Antibody mutations against desulfoferrodoxin

A glutamate, the first of two side by side in a loop, marks this site on bacterial desulfoferrodoxin. The binder is an antibody Fv with heavy (HC) and light (LC) variable domains, each numbered sequentially along its chain. All structures and outcomes here are predictions from a structural model, plausible but never checked by measurement.

Target: MVCCGQPMQHVTAKTADQGKEKHVPVIETIDGGIKVKVGGIPHPMAEEHYIEWVEILVDGKAYRQFLNPGQTPEAVFNMAPDGVKVREFCNVHGLWEGTNA

Starting design: VH: EVQLVESGAEVKKPGASVKVSCKASGYTSTRAFYHWVRQAPGQRLEWMGWIMDRNGYAKYSQKFQDRVTITRDTSASTAYMELSSLRSEDTAIYYCARARRVRVDPDSGGSRLLLGYWGQGTLVTVSS VL: QSALTQPASVSGSPGQSITISCTGTSSDIGAYDFVSWFQQHPGKAPKLMLYDVSNRPSGVSSRFSGSKSGNTASLTISGLQAEDEADYYCSSSTIEAKRVFGGGTKLTVL

Backbone model:
């Protein structure tokens, strides 16, 4: 697994929400694609605690969109929802993943 | 071990601009923010803005947004703050600050960014 | 964004405890637990003492503690020492992903 052109240490993705913030990414089908939201109740997007990126894994490929503090914690991808795995990285709480419900 | 070194003191006339630099040493992560904070003599700290090192995305205080520009050069590990249309009340010490990383969740890669590194401050004096 | 409200000054004797308050709004202190406290001695840059309301960075004495209730955060310094005499500022992120500082509190150790 490689992120941002730099090798990353292997980390374990979380799959169940913990604490007050919802981190497990949720897929919503929309016209022309999918929207990945973090999570059911929007995650904070402050400088100290925000979602750095959202990612779709499909057909052995990763498609990542980076987010900035102050943005809504979501991303839109122009692809079908079938067979996708989604991940997101919180700067504080690390890597999280989910699948289409 | 991480140090922020700011450019030297400046004397300016009203209406001029000033550009203060902040060079970080011993630091390699671009996932952090530079902040600029000023303090007029005997006054409180005032936040001016931050910039994300990786992508140059910035946020500004409403008070300064019309006159301040924050930039960075990632390859030089340097941030800049330029304040235009200077007035005498802009006489202040201008601090840069940068995130200090503290691991919170090593299993999932999480870390906390907190405002732990500060430059020595740059005195800018605006006088006619 | 208006500054967070702090008392202008606080005093205490060596060995005593004191508390400095920091009051904001539902758009800053009330929105998140992202409150930091900074100590500033004359002529020096600020030093981070607490983050996330109550967490101490390494190298900060356990005499410094923090708490928050609603829109008000508090810094408590126990066992006051002469070197604690300084200005203290709180800071918070806002819901607009900006930052606000308090007006500052001068602590005098008598």
């Amino acid at each position: 697994m490689v992120c941002c052109g730099q090798p990353m240490q292997h980390v374990t993705a979380k799959t169940a929400d913990q604490g007050k913030e919802k981190h497990v990414p949720v897929i919503e089908t929309i016209d022309g694609g999918i929207k990945v939201k973090v999570g059911g109740i929007p995650h904070p997007m402050a400088e100290e605690h925000y979602i750095e990126w959202v990612e779709i894994l499909v057909d052995g490929k990763a498609y990542r969109q980076f987010l900035n503090p102050g943005q809504t914690p979501e991303a839109v991808f122009n692809m079908a929802p079938d067979g996708v795995k989604v991940r997101e990285f919180c700067n504080v709480h690390g890597l999280w993943e989910g699948t289409n419900a | 071990e991480v140090q922020l070194v700011e450019s030297g003191a400046e004397v300016k006339k009203p209406g001029a601009s000033v550009k203060v630099s902040c060079k970080a040493s011993g630091y390699t992560s671009t996932r952090a923010f530079y902040h600029w904070v000023r303090q007029a003599p005997g006054q409180r700290l005032e936040w001016m803005g931050w910039i994300m090192d990786r992508n140059g995305y910035a946020k500004y205080s409403q008070k300064f947004q019309d006159r301040v520009t924050i930039t960075r050069d990632t390859s030089a590990s340097t941030a800049y703050m330029e304040l235009s249309s200077l007035r005498s009340e802009d006489t202040a010490i201008y601090y840069c600050a940068r995130a200090r990383r503290v691991r919170v969740d090593p299993d999932s890669g999480g870390s906390r960014l907190l405002l732990g590194y500060w430059g020595q401050g740059t005195l800018v004096t605006v006088s006619s | 964004q208006s500054a967070l409200t702090q008392p202008a000054s606080v005093s205490g004797s060596p060995g005593q405890s004191i508390t400095i308050s920091c009051t904001g709004t539902s758009s800053d202190i009330g929105a998140y637990d992202f409150v930091s406290w900074f100590q500033q001695h004359p002529g020096k840059a600020p030093k981070l003492m607490l983050y996330d309301v109550s967490n101490r960075p390494s190298g900060v004495s356990s005499r410094f503690s923090g708490s928050k209730s609603g829109n008000t955060a508090s810094l408590t310094i126990s066992g006051l020492q002469a070197e604690d005499e300084a200005d203290y500022y709180c800071s918070s992120s806002t819901i607009e992903a900006k930052r606000v500082f308090g007006g500052g509190t001068k602590l005098t150790v008598l």

That glutamate is target E47. At the start it meets HC F33, HC H35 and LC R99, while its neighbor, target E48, meets HC R112 and LC F34, S93 and R99. Each step mutates the reference, meaning the best design so far, and is compared with it.

1. What does HC H35N/M52Y, spanning CDR-H1 and CDR-H2, do? Result: It performs about like the reference in silico and is not kept. HC N35 preserves the histidine's hydrogen bond to target E47 but gives up the packing against it. HC Y52, like the methionine, only grazes target Y50, now brushing N68 too. HC R112 also stops packing against target E48. The individual effects cannot be separated.

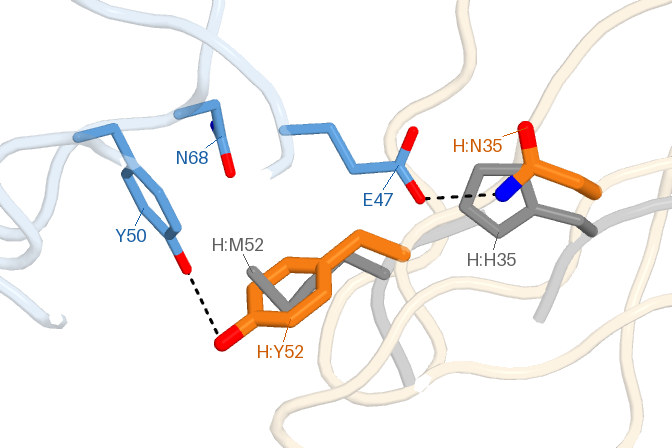
HC H35N/M52Y near target E47, Y50 and N68, with old side chains in gray, new ones in orange and target residues in blue. Here and below, any dashes link polar atoms that lie close in one sampled model; some don't hold up in repeat predictions, and the text doesn't count them.

2. How does LC S93V in CDR-L3 fare? Result: The mutant is predicted to bind far more weakly and is dropped. The serine hydrogen-bonds to target E48, which valine's side chain cannot do. The model finds no reliable placement for the mutant, so its contacts are unknown. Losing a small polar partner for the carboxylate is a plausible cause.

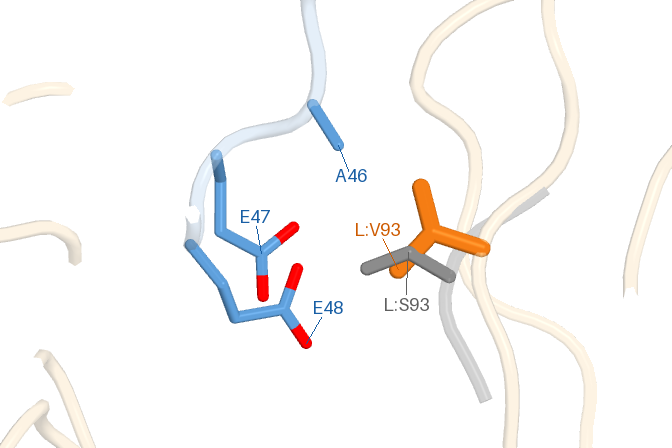
LC S93V with target A46, E47 and E48.

3. What follows from LC A97M, further along CDR-L3? Result: It underperforms by a wide margin in silico, so alanine stays. The alanine's methyl group rests against target P69. Methionine is also nonpolar but much longer, and may not fit there. This is only an inference, since the mutant complex cannot be modelled with confidence.

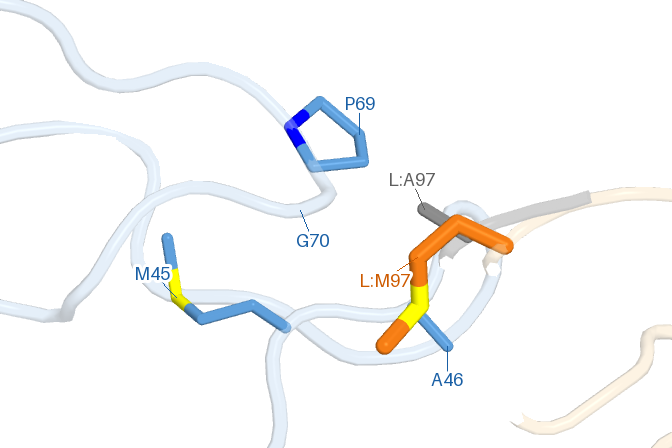
LC A97M with target M45, A46, P69 and G70.

4. What is the effect of HC L113N in CDR-H3? Result: This design outperforms the reference in silico and replaces it. The leucine makes only glancing contact with target E48 and N91, and the asparagine is just as loosely engaged with those two and E47. A polar amide may suit these acidic surroundings better than a hydrocarbon, but the contacts at this step do not explain the gain.

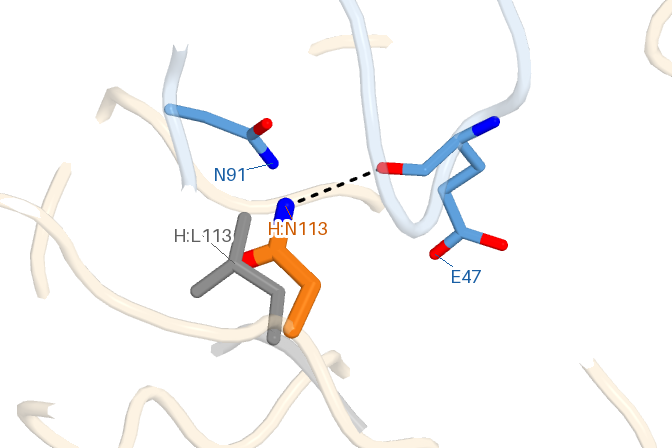
HC L113N near target E47 and N91, with the old binder laid onto the new pose.

5. How does HC M52L/R112K, in CDR-H2 and CDR-H3, compare? Result: The pair is predicted to bind more tightly, and both mutations join the reference. HC L52 stays at the fringe, skimming target Y50 and now N68. HC R112 lies against target E48 and hydrogen-bonds to its backbone, whereas the lysine lies against target V92. It keeps a positive charge while offering its hydrocarbon stem to a nonpolar residue. Neither mutation is tested alone, so neither can take the credit.

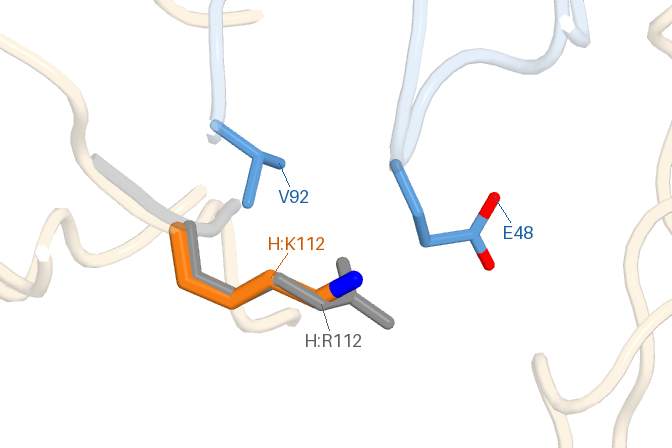
HC R112K near target E48 and V92, with the old binder laid onto the new pose.

6. What happens with HC S111Y in CDR-H3? Result: Predicted binding is essentially unchanged, and serine stays. Both residues hydrogen-bond to target N91 from backbone to backbone, which may be why so different a side chain is tolerated. Nearby, HC S108 loses its hydrogen bond to the backbone of target H93.

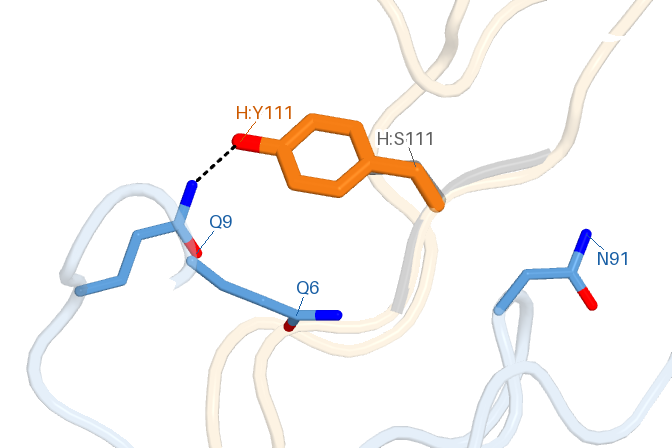
HC S111Y with target Q6, Q9 and N91.

7. What does LC S93K bring to CDR-L3? Result: It heavily underperforms the reference in silico and is discarded. Lysine replaces the serine's hydrogen bond to target E48 with a salt bridge to E47, a hydrogen bond to that residue's backbone, and packing against A46 and E47. HC F33, W50 and R54 gain contacts too. However, LC R99 loses its salt bridge to target E48, LC F34 its packing there, and HC V104 its contact with target V92. Together with step 2, this suggests that the small hydroxyl's fit to target E48 matters more than added charge.

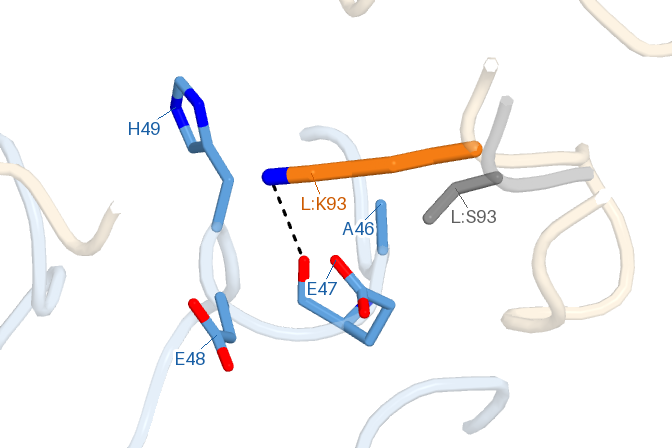
LC S93K with target A46, E47, E48 and H49.

8. How does LC F34L in CDR-L1 perform? Result: The model predicts similar binding, and the reference stands. The phenylalanine ring covers target A46, E48 and H49, while leucine reaches only the last two. Elsewhere, HC W50 gains packing against target E47, and HC V104 loses it against target V92. An aromatic ring seems dispensable here.

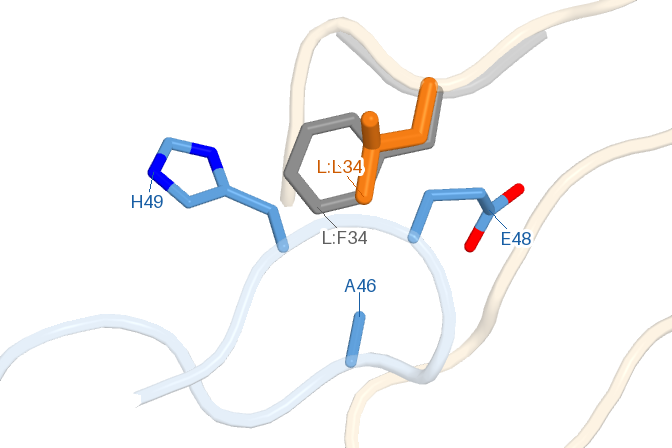
LC F34L with target A46, E48 and H49.

9. What comes of HC H35W in CDR-H1? Result: It ties with the reference in silico and is not adopted. Tryptophan, like histidine, has a ring NH to donate, and it both hydrogen-bonds to target E47 and sits against it. The larger ring is accommodated but finds no new partner.

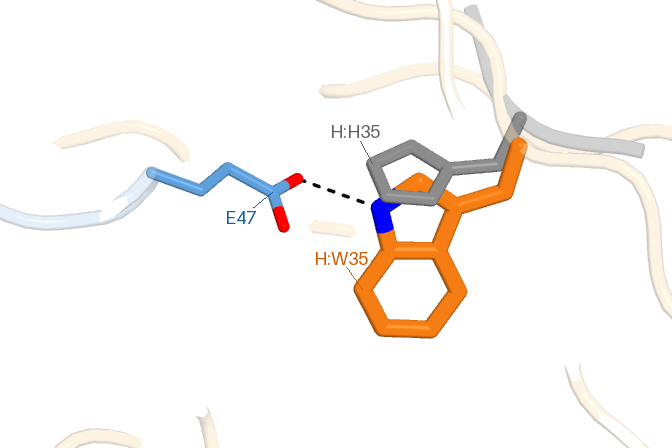
HC H35W with target E47.

10. What does HC Y57K do in CDR-H2? Result: Weaker binding is predicted, so tyrosine remains. Both side chains lie against target N68, and the contacts alone do not account for the loss. A flat, rigid ring may cover the asparagine better than a flexible lysine, whose charge gains no salt bridge.

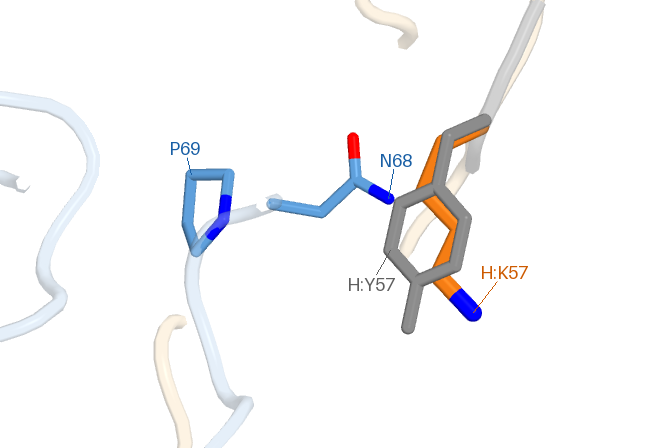
HC Y57K with target N68 and P69.

11. How does LC F34V in CDR-L1 turn out? Result: There is little difference in silico, and phenylalanine is retained. Valine holds on to target E48 but gives up A46 and H49. LC Y32 takes up contact with target A46, which may offset part of the loss. As in step 8, a smaller nonpolar residue appears sufficient.

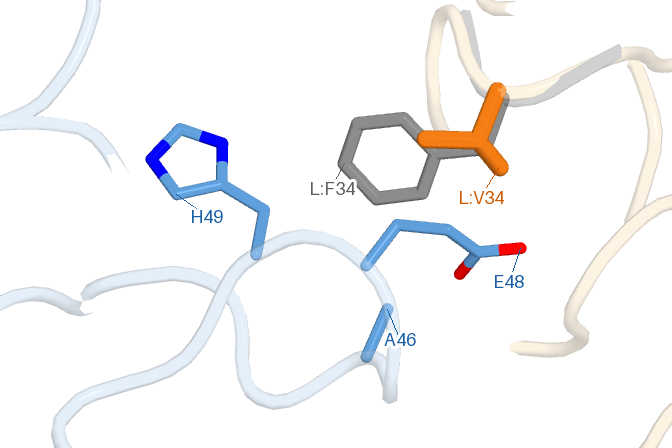
LC F34V with target A46, E48 and H49.

12. What is the outcome of HC S108P in CDR-H3? Result: The mutant is predicted to bind about as well and is set aside. The serine hydrogen-bonds to target K14 and the backbones of H93 and L95, and nestles against K14 and G94. Proline, lacking both hydroxyl and backbone NH, merely brushes target Q9, V11, F89 and G94. HC D107 gains a salt bridge to target K14, while HC V104 loses contact with target V92. This stretch of the binder's loop may be able to trade one set of contacts for another.

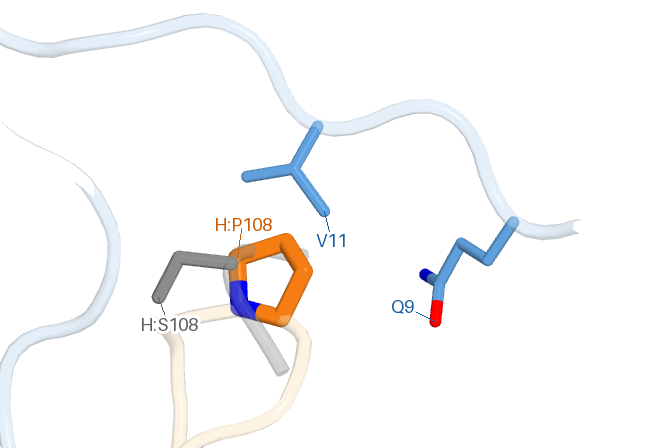
HC S108P near target Q9 and V11, with the old binder laid onto the new pose.

13. What about HC S111Y together with LC F34Y? Result: The combination runs level with the reference in silico, and neither is carried forward. HC Y111 keeps the backbone bond to target N91, now also leaning on that residue and hydrogen-bonding to target E52. LC Y34 keeps the phenylalanine's contacts and adds a hydrogen bond to target H49. HC S108 again loses its bond to the backbone of target H93. The new hydrogen bonds bring no net benefit, perhaps because they only replace bonds to water.

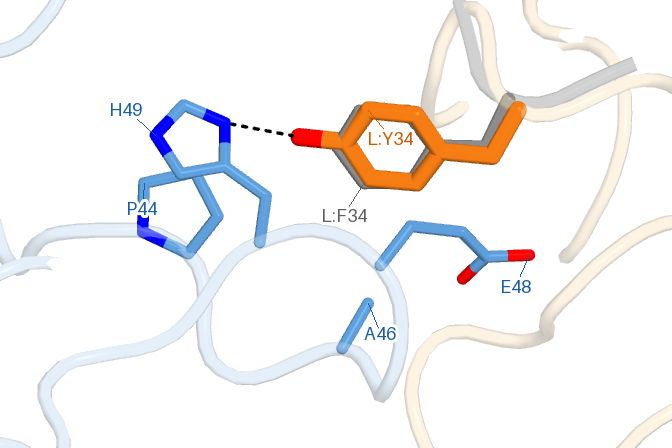
LC F34Y with target P44, A46, E48 and H49.

14. How does HC H35Y in CDR-H1 compare? Result: Tighter binding is predicted, making this the new reference. Tyrosine hydrogen-bonds to target E47 and packs against it, as histidine does, so the visible changes lie elsewhere. HC W50 now meets target E47, HC K112 meets target E48, and the HC S111 backbone gains a hydrogen bond to target N91. HC S108 loses its bond to the target H93 backbone and its contact with G94. Asparagine and tryptophan also bond to target E47 without a gain, so tyrosine's particular reach and shape may seat the neighboring residues better.

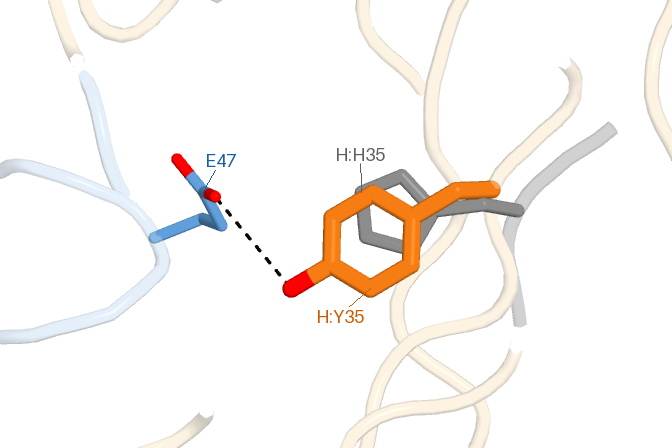
HC H35Y with target E47.

15. What does HC D105V change in CDR-H3? Result: Predicted binding holds steady, and aspartate stays. Its salt bridge to target K14 disappears, leaving valine in only faint contact with target K14, V92 and H93. The charge pair apparently contributes little, as is common for salt bridges open to solvent.

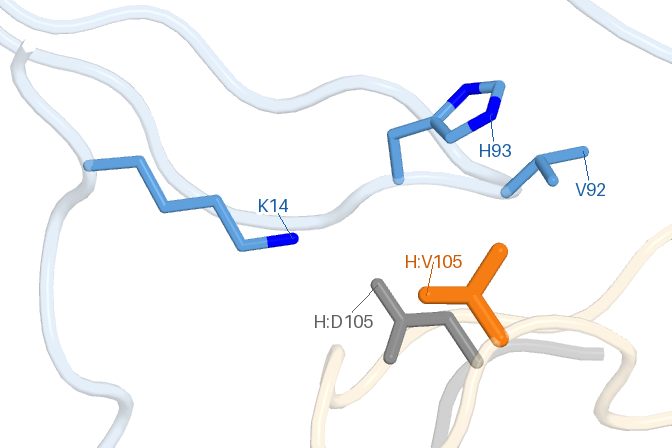
HC D105V with target K14, V92 and H93.

16. How does HC S29R/R54F, in CDR-H1 and CDR-H2, fare? Result: It underperforms in silico and is not kept. HC S29 has no lasting target contact, and arginine there only grazes target C4. HC R54 skims target Y50, F66, L67 and N68, whereas phenylalanine settles against F66. HC R31, D107 and S108 also gain contacts. Meanwhile, HC S111 loses a hydrogen bond to target N91, HC K112 its contact with target V92, and HC N113 a hydrogen bond to the target E47 backbone. These losses may outweigh the gains, though neither mutation can be singled out.

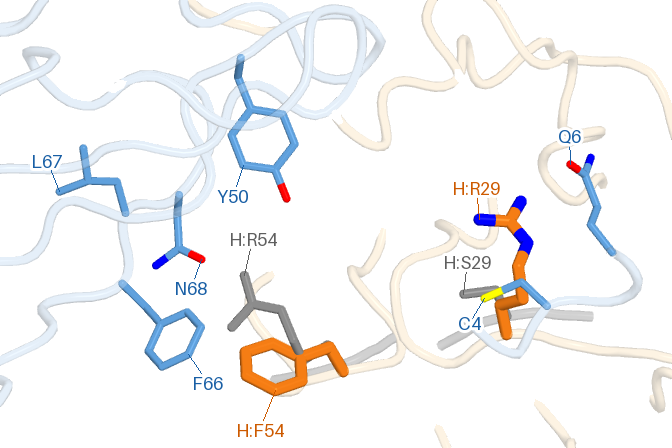
HC S29R/R54F with target C4, Q6, Y50, F66, L67 and N68.

The best design is the reference from step 14, carrying HC H35Y/M52L/R112K/L113N with the LC unchanged. It far outperforms the starting design in silico, and its interface is modelled with confidence.

Final design: VH: EVQLVESGAEVKKPGASVKVSCKASGYTSTRAFYYWVRQAPGQRLEWMGWILDRNGYAKYSQKFQDRVTITRDTSASTAYMELSSLRSEDTAIYYCARARRVRVDPDSGGSKNLLGYWGQGTLVTVSS VL: QSALTQPASVSGSPGQSITISCTGTSSDIGAYDFVSWFQQHPGKAPKLMLYDVSNRPSGVSSRFSGSKSGNTASLTISGLQAEDEADYYCSSSTIEAKRVFGGGTKLTVL

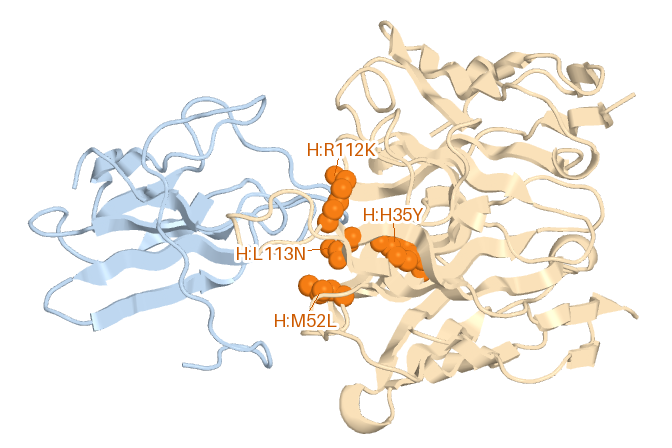
The whole final complex, with the target in pale blue, the binder in pale orange and side chains that differ from the start as orange spheres.

What does this target want from a binder? The predictions favor a close, polar fit around target E47 and E48. In the final model, HC Y35 hydrogen-bonds to target E47, with HC F33 and W50 alongside, and LC S93 hydrogen-bonds to target E48. LC R99 forms salt bridges to both glutamates and HC K112 to E48, while HC N113 bonds to the backbone of both. Tyrosine is the preferred donor among those tried at HC 35, and asparagine is preferred to leucine at HC 113. Lysine at HC 112 is supported only together with leucine at HC 52.

Around target N68 and P69, the predictions favor an aromatic ring at HC 57 and a small residue at LC 97. LC 34 accepts several nonpolar or aromatic side chains, and HC 105, 108 and 111 tolerate the substitutions tried, without gain. The model argues most strongly against replacing the serine at LC 93 or adding bulk at LC 97, and less strongly against HC Y57K and the HC S29R/R54F pair. New contacts are best avoided when they come at the expense of the existing network around the two glutamates.